# Designing a minibinder against phage tail assembly chaperone G

How can a small protein grip a surface where greasy side chains sit among charged ones? It must cover the former while finding partners for the latter. That is the problem posed by a largely helical site on tail assembly chaperone G, from an Enterococcus phage.

Target sequence: MLEIKHEELRLTVNNNGKPKTYVQSKIPMKRVLEYTEGEIGLFEKAAEQGREGASELELLDYRIGFVSKLFDDEDVTKEMLLEELDANEKEIIFDIINCRVLGNEKQEMVLSDDPKD

Starting binder, 68 residues: SELAIVREMMIHLRLYPGLPADPGQVWRALRRAAREGDREGLIEALREKGLSEEKVEQAMARFRELVQ

The predicted pose of the binder on its target:
Amino acid sequence: MLEIKHEELRLTVNNNGKPKTYVQSKIPMKRVLEYTEGEIGLFEKAAEQGREGASELELLDYRIGFVSKLFDDEDVTKEMLLEELDANEKEIIFDIINCRVLGNEKQEMVLSDDPKD
Amino acid sequence: SELAIVREMMIHLRLYPGLPADPGQVWRALRRAAREGDREGLIEALREKGLSEEKVEQAMARFRELVQ
């Protein structure tokens, strides 16, 4: 489960029946550059292949991998996130990047990032 | 080149908030504007994604600078 609380990012997973929590409280400015270059690279690759842009799946896959690296912990991997996250949590992936990395408006997290509910 | 212009515009729009979670529509509009001169299509795409007129004008100013 991924959570954004003030100036930190939290991941809690089941570790052999016991919860384990990973916390990230500082994100280096280099992550801003890394994210923007990687996202653009997906679209550039699509153009080289004659496609009209990166697919939703390609974006999600890239973003999950990127979020895993934000923790700076070898235990937190893309595969861990793919196996441990609920499918209903897929939309929080971009919100984490948007809020914590890109510096856009902080969003209040209430179950989902749906401002009309 | 087309892709170089589009690349710089995508960076601008990510750093100066203007891209949604799925940037595909804006990516395609940028390519058409750079390739075919369809600047009105780019403006319409940015407006549809909710950019204020101020942010649309800032984006278009950057785009014009890049195509010179």
């Amino acid at each position: 489960m991924l959570e954004i609380k003030h100036e930190e990012l939290r991941l809690t997973v089941n570790n052999n029946g016991k919860p384990k929590t990973y916390v990230q409280s500082k994100i280096p400015m280099k992550r801003v550059l890394e994210y923007t270059e990687g996202e653009i690279g997906l679209f550039e690759k699509a153009a080289e292949q004659g496609r009209e842009g990166a697919s939703e799946l390609e974006l999600l896959d890239y973003r999950i991998g990127f979020v895993s690296k934000l923790f700076d912990d070898e235990d937190v991997t893309k595969e861990m996130l793919l196996e441990e996250l609920d499918a209903n949590e897929k939309e929080i992936i971009f919100d984490i990047i948007n809020c914590r990395v890109l510096g856009n408006e902080k969003q209040e997290m209430v179950l989902s990032d749906d401002p009309k509910d | 080149s087309e892709l170089a212009i589009v690349r710089e515009m995508m960076i601008h729009l990510r750093l100066y908030p203007g891209l949604p979670a799925d940037p595909g529509q804006v990516w395609r509009a940028l390519r058409r504007a750079a390739r075919e001169g369809d600047r009105e299509g780019l403006i319409e795409a940015l407006r549809e994604k909710g950019l204020s007129e101020e942010k649309v004008e800032q984006a278009m100013a950057r785009f014009r600078e890049l195509v010179q």

All structures, and all verdicts on binding, come from computation rather than measurement. Each round edits the parent sequence, meaning the best design so far.

## Round 1

Q: Binder loop residue Pro23 rests against the target's Phe43. What does p.Pro23Asn do?

A: It gives a better predicted binder and is carried forward. Asn23 hydrogen-bonds to target Arg63, and the binder shifts. The backbones of its Gly18, Ala21 and Asp22 now bond to target Asn104, Asn98 and Arg63 respectively, while Ala21 gives up Arg63. Binder Arg14 leaves Phe94 and escapes Arg63's like charge. This polar network probably outweighs the lost packing.

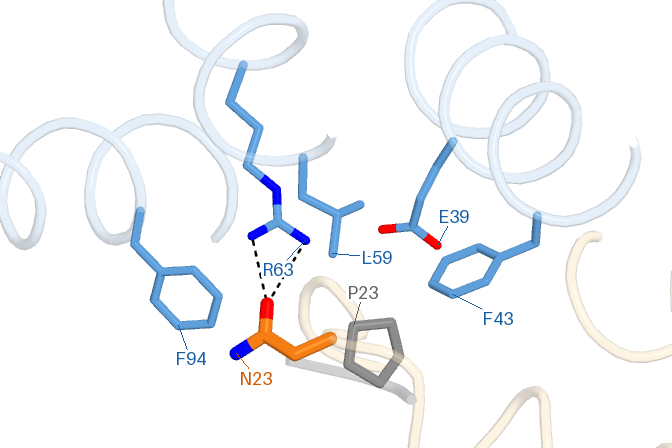
p.Pro23Asn near Phe43 and Arg63, with the old side chain gray, the new one orange and target residues blue. Each close-up shows one of several predicted models, with close polar atoms joined by dashes; the text counts only contacts that most of the models share.

## Round 2

Q: The binder's Pro20, in the loop, grazes target Asn98, Leu102 and Asn104; its Trp27, in helix 2, lies against target Phe43 and Glu44. How does p.Pro20Leu/p.Trp27Ile fare?

A: The pair is predicted to be very harmful, and no reliable binding arrangement emerges. Losing the broad indole ring or proline's rigidity could be responsible.

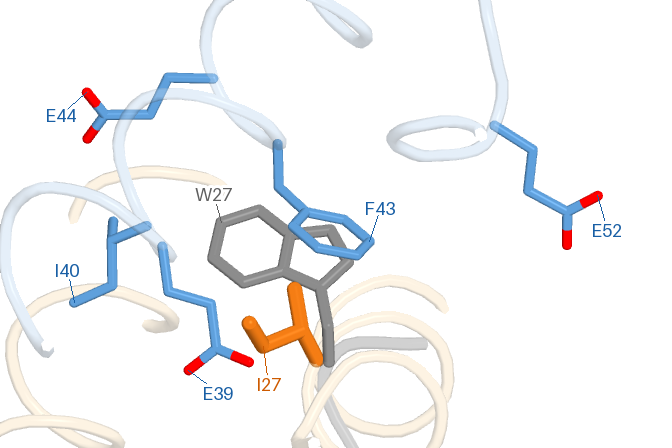
p.Trp27Ile with target Ile40, Phe43 and Glu44.

## Round 3

Q: Pro17, in binder helix 1, has no lasting target contact, and the backbone of neighboring Gly18 bonds to target Asn104. What follows from p.Pro17Leu/p.Gly18Asn?

A: This is a better predicted binder and becomes the parent sequence. Contacts are unchanged and do not explain the gain. The turn out of the helix may be more favorably shaped.

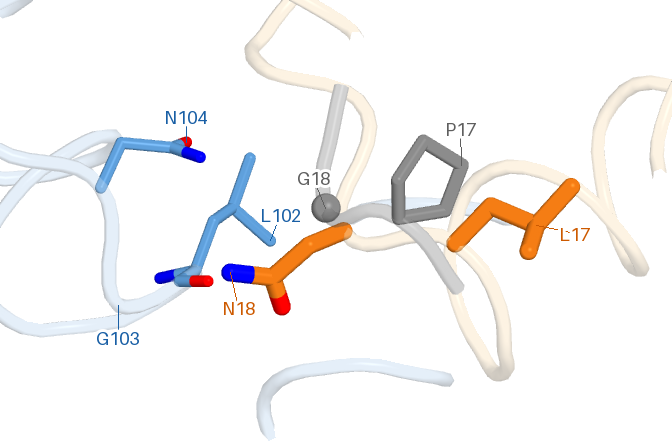
p.Pro17Leu/p.Gly18Asn beside target Leu102, Gly103 and Asn104.

## Round 4

Q: Arg14, in binder helix 1, salt-bridges target Glu39, hydrogen-bonds to Thr36 and touches Leu102. Binder loop residue Ala21 nestles against target Tyr35 and Phe94. What about p.Arg14Val/p.Ala21Tyr?

A: The result is a much poorer predicted binder. Val14 still touches Thr36 and Leu102 but cannot make arginine's polar bonds. Tyr21 meets Phe94 and Asn98 but leaves Tyr35, and the loop loses backbone bonds to Asn104 and Glu39. Lost charge pairing and added bulk are both plausible causes.

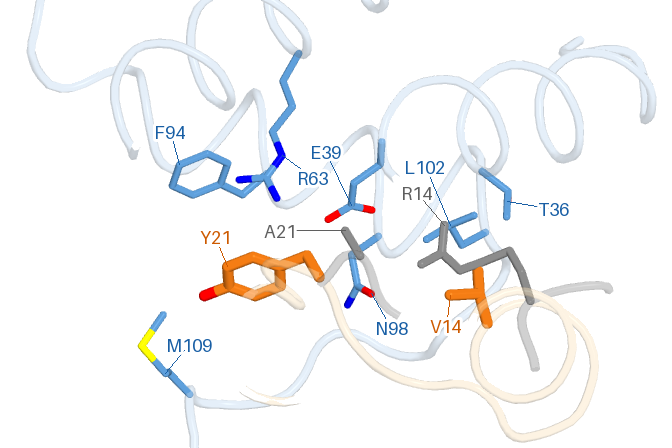
p.Arg14Val/p.Ala21Tyr among target Thr36, Glu39, Phe94 and Asn98.

## Round 5

Q: With binder Arg14 paired to target Glu39 and Ala21 against Tyr35 and Phe94, what does p.Arg14Leu/p.Ala21Ser do?

A: It is predicted to be strongly harmful. Ser21 hydrogen-bonds to target Tyr35, Glu39 and Arg63 but leaves Phe94, and Leu14 only brushes the target. The new bonds apparently cannot repay the lost salt bridge and packing.

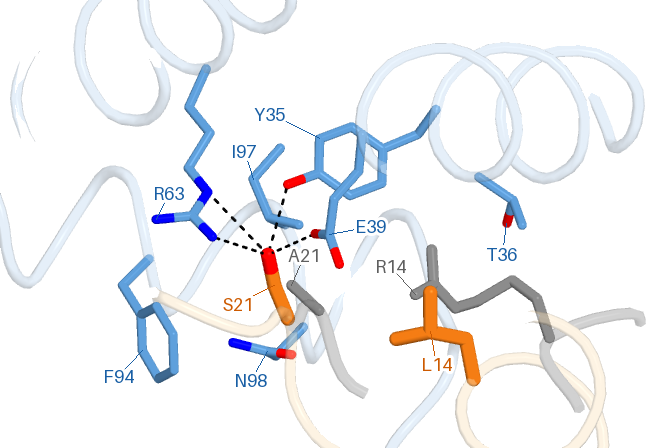
p.Arg14Leu/p.Ala21Ser with target Tyr35, Thr36, Glu39 and Arg63.

## Round 6

Q: Binder loop residue Asp22 bonds through its backbone to target Glu39 and Arg63, with its negative charge near Glu39's. How does p.Asp22Pro turn out?

A: It makes a far poorer predicted binder. Both backbone bonds vanish, along with Asn23's bond to Arg63 and Ala21's packing. New contacts, including one from Asn23 to Glu39, do not compensate. Proline has no backbone NH to donate and probably distorts the loop.

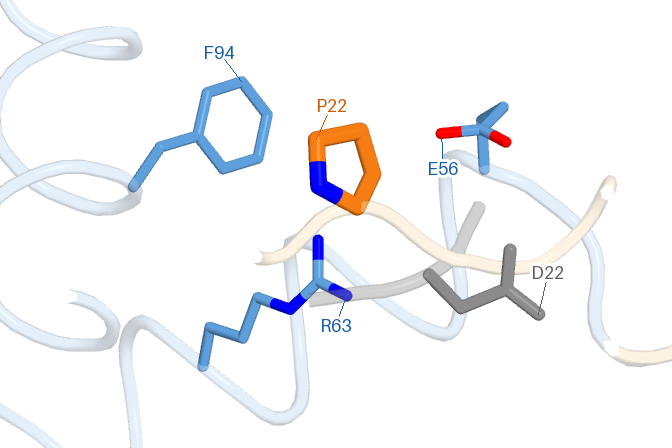
p.Asp22Pro near target Arg63 and Phe94, with the old binder laid onto the new pose.

## Round 7

Q: Leu19, in the binder loop, skims target Leu102 and Asn104, while Ala34, in helix 2, makes no consistent contact. What comes of p.Leu19Met/p.Ala34Val?

A: The pair is predicted to be helpful and joins the parent sequence. Met19 only skims Leu102 and Val34 stays clear, but binder Asp22 now rests on target Phe43. The benefit may be indirect, and neither edit can be singled out.

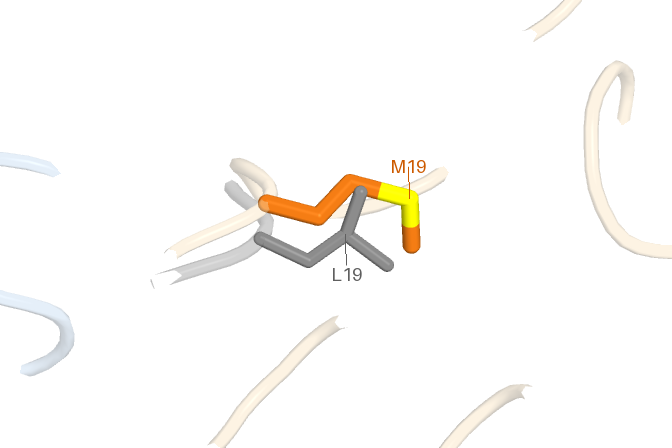
p.Leu19Met, with no target residue close enough to draw.

## Round 8

Q: Binder Ala21 sits against target Tyr35 and Phe94; Arg31, in helix 2, lightly meets target Ala47, Arg51 and Glu52. What is the effect of p.Ala21Ile/p.Arg31Asp?

A: A poorer predicted binder results. Ile21 adds contacts with target Arg63 and Ile97, while Asp31 loses touch. Binder Asp22 lets go of Glu39 and Phe43, and Arg14 nears Arg63's positive charge. The branched side chain may displace the loop.

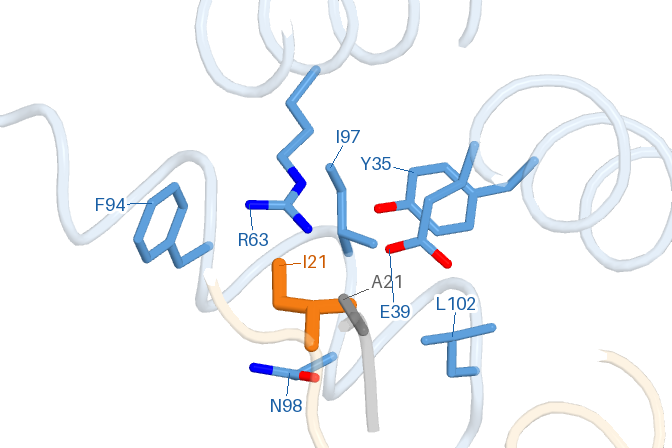
p.Ala21Ile among target Tyr35, Arg63, Phe94 and Ile97.

## Round 9

Q: Binder Pro20 lies at the edge of target Asn98, Leu102 and Asn104, and Trp27 covers Phe43 and Glu44. What happens with p.Pro20Lys/p.Trp27Arg?

A: The edits are predicted to be highly harmful, leaving no trustworthy model of the complex. Despite acidic target residues nearby, flexible positive side chains seem unable to replace the two rings.

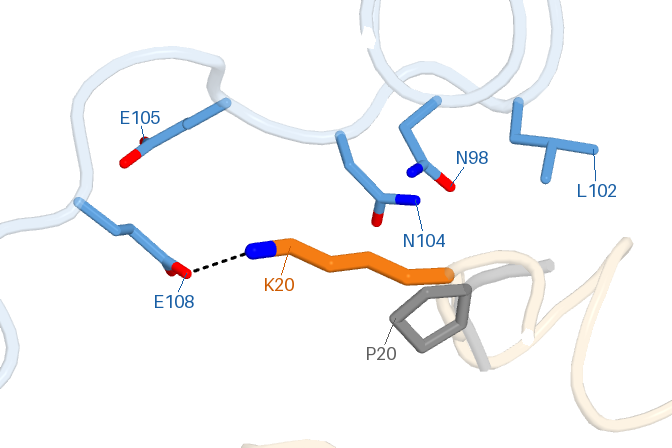
p.Pro20Lys near target Asn98, Asn104, Glu105 and Glu108.

## Round 10

Q: In the binder loop, Asn18 now just reaches target Asn104, and Asn23 bonds to Arg63. What does p.Asn18Gly/p.Asn23Pro bring?

A: Restoring these starting residues yields a much poorer predicted binder. Gly18 still grazes Asn104. Pro23 leans on Glu39 and Phe43 without bonding to Arg63, and binder Asp22 loses both of the residues Pro23 takes up. Together with round 1, this suggests that Asn23 organizes the loop.

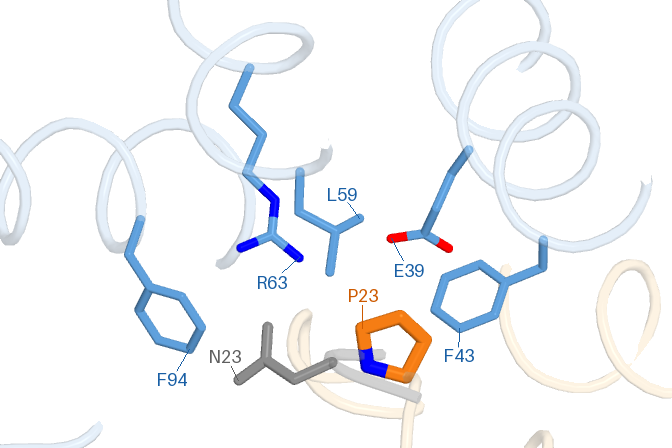
p.Asn23Pro with target Glu39, Phe43 and Arg63.

## Round 11

Q: In binder helix 1, Arg7 salt-bridges target Glu37 and Glu44, and Met10 lies on Ile40 and Phe43. How does p.Arg7Asn/p.Met10Ile compare?

A: It is predicted to be harmful. Both new residues touch Ile40, but Asn7 offers only a hydrogen bond to Glu44, and Ile10 misses Phe43. Binder Leu3 also leaves target Ala47. Reduced charge and reach probably account for the decline.

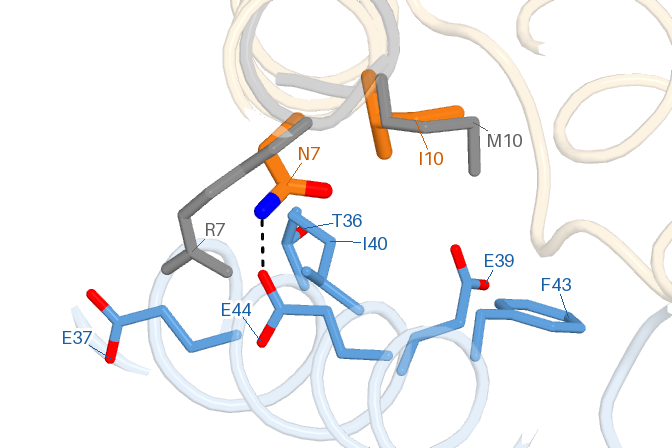
p.Arg7Asn/p.Met10Ile facing target Glu37, Ile40, Phe43 and Glu44.

## Round 12

Q: Binder loop residue Gly24 makes only slight contact with target Phe43. What does p.Gly24Ile do?

A: This single edit produces a far poorer predicted binder. Ile24 packs against target Phe43 and Leu59, while binder Asp22 loses Phe43. The loop may need glycine's small size or backbone freedom more than extra hydrophobic contact.

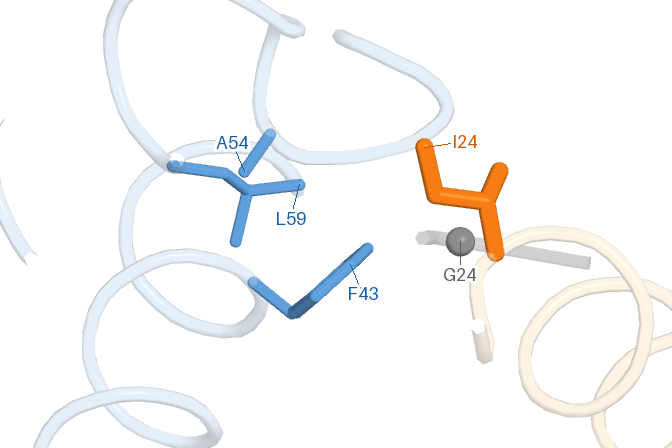
p.Gly24Ile beside target Phe43, Ala54 and Leu59.

## Round 13

Q: Binder Arg14 pairs with target Glu39 and touches Thr36 and Leu102; Pro20 sits loosely by Asn98, Leu102 and Asn104. What about p.Arg14Lys/p.Pro20Tyr?

A: The combination is predicted to be very harmful. Lys14 keeps the salt bridge but loses Leu102, and binder Arg7 loses Glu37. Tyr20 reaches further, bonding to the backbone of target Glu105, Glu108 and Met109. Arginine's shape or proline's stiffness may matter more than these additions.

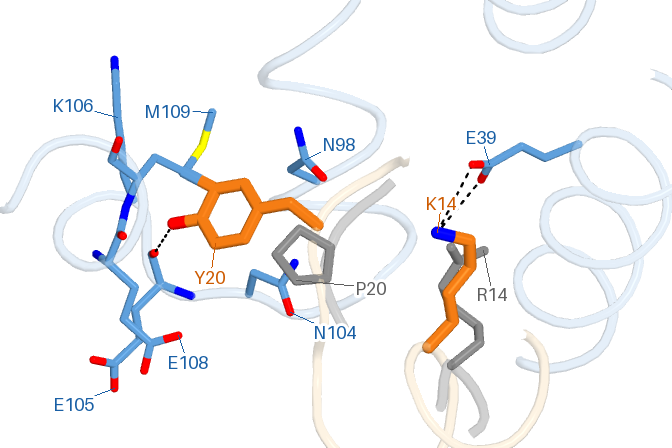
p.Arg14Lys/p.Pro20Tyr with target Glu39, Asn104, Glu108 and Met109.

## Round 14

Q: Binder Ala21 contacts target Tyr35 and Phe94, and Arg31 brushes Ala47, Arg51 and Glu52. How does p.Ala21Val/p.Arg31Gln fare?

A: It is a much poorer predicted binder. Gln31 brushes only Glu52. Like isoleucine, Val21 adds Arg63 and Ile97 contacts, while Asp22 loses Glu39 and Phe43. Branching may again unsettle the loop, though both rounds also remove Arg31, and size alone cannot explain this steeper drop.

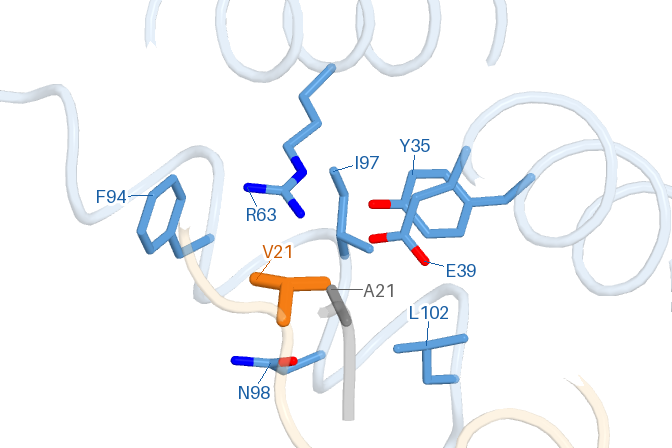
p.Ala21Val among target Tyr35, Arg63, Phe94 and Ile97.

## Round 15

Q: Binder Trp27 rests on target Phe43 and Glu44, whereas Gly41, in helix 3, has no regular target contact. What follows from p.Trp27Arg/p.Gly41Pro?

A: The pair is predicted to be severely harmful, with no dependable placement of the binder. All the Trp27 replacements share this result, which implicates the ring, although proline could also disrupt helix 3.

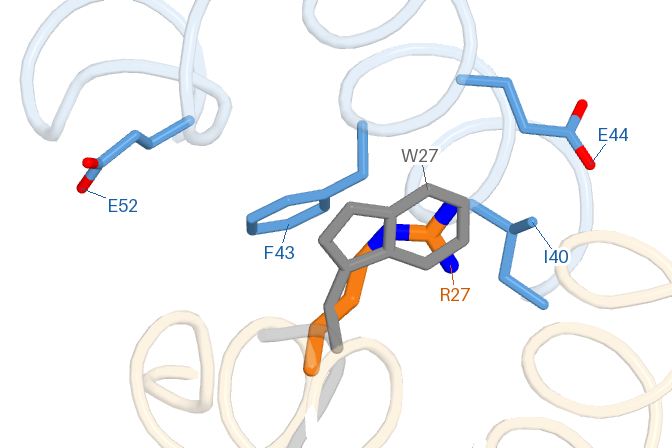
p.Trp27Arg near target Ile40, Phe43 and Glu44.

## Round 16

Q: Binder Asp22 makes backbone bonds to target Glu39 and Arg63 and touches Phe43. What does p.Asp22Ile do?

A: The design is a far poorer predicted binder. Of those contacts, only the Arg63 bond survives, and Asn23 loses its own bond to Arg63. Since proline also breaks this network, aspartate probably helps shape the loop.

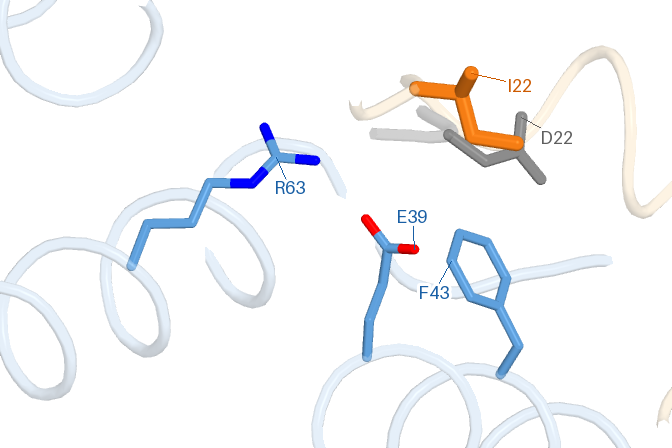
p.Asp22Ile with target Glu39, Phe43 and Arg63.

## What this target wants

The best design comes from round 7 and carries p.Pro17Leu/p.Gly18Asn/p.Leu19Met/p.Pro23Asn/p.Ala34Val. It is a far better predicted binder than the start, with a confidently modelled interface.

Final sequence: SELAIVREMMIHLRLYLNMPADNGQVWRALRRAVREGDREGLIEALREKGLSEEKVEQAMARFRELVQ

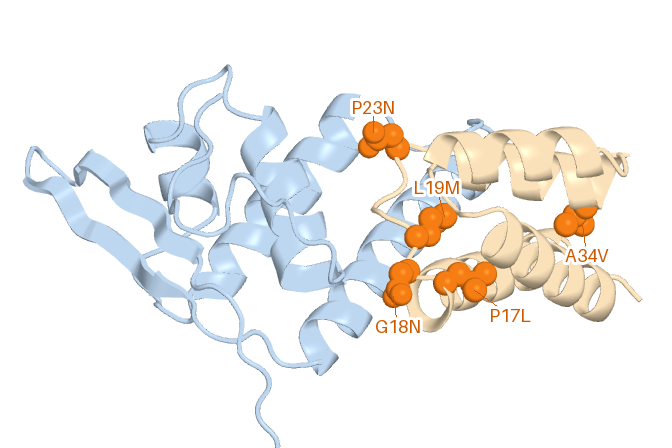
The whole final complex, with the target pale blue, the binder pale orange and side chains that differ from the start as orange spheres.

On the binder's helices, the predictions favor arginines at 7 and 14 to meet target Glu37, Glu44 and Glu39, hydrophobic Met10 and Ile11 over Ile40, and aromatic Trp27 against Phe43. In the loop, they favor a small Ala21 against Tyr35 and Phe94, Asp22 and Asn23 to sustain bonds with Glu39 and Arg63, and glycine at 24.

They disfavor stripping those charges or the tryptophan, replacing Pro20, putting proline at 22 or 23, and adding loop bulk merely to gain contacts. The evidence is most direct at positions 22 to 24, where edits are tested alone.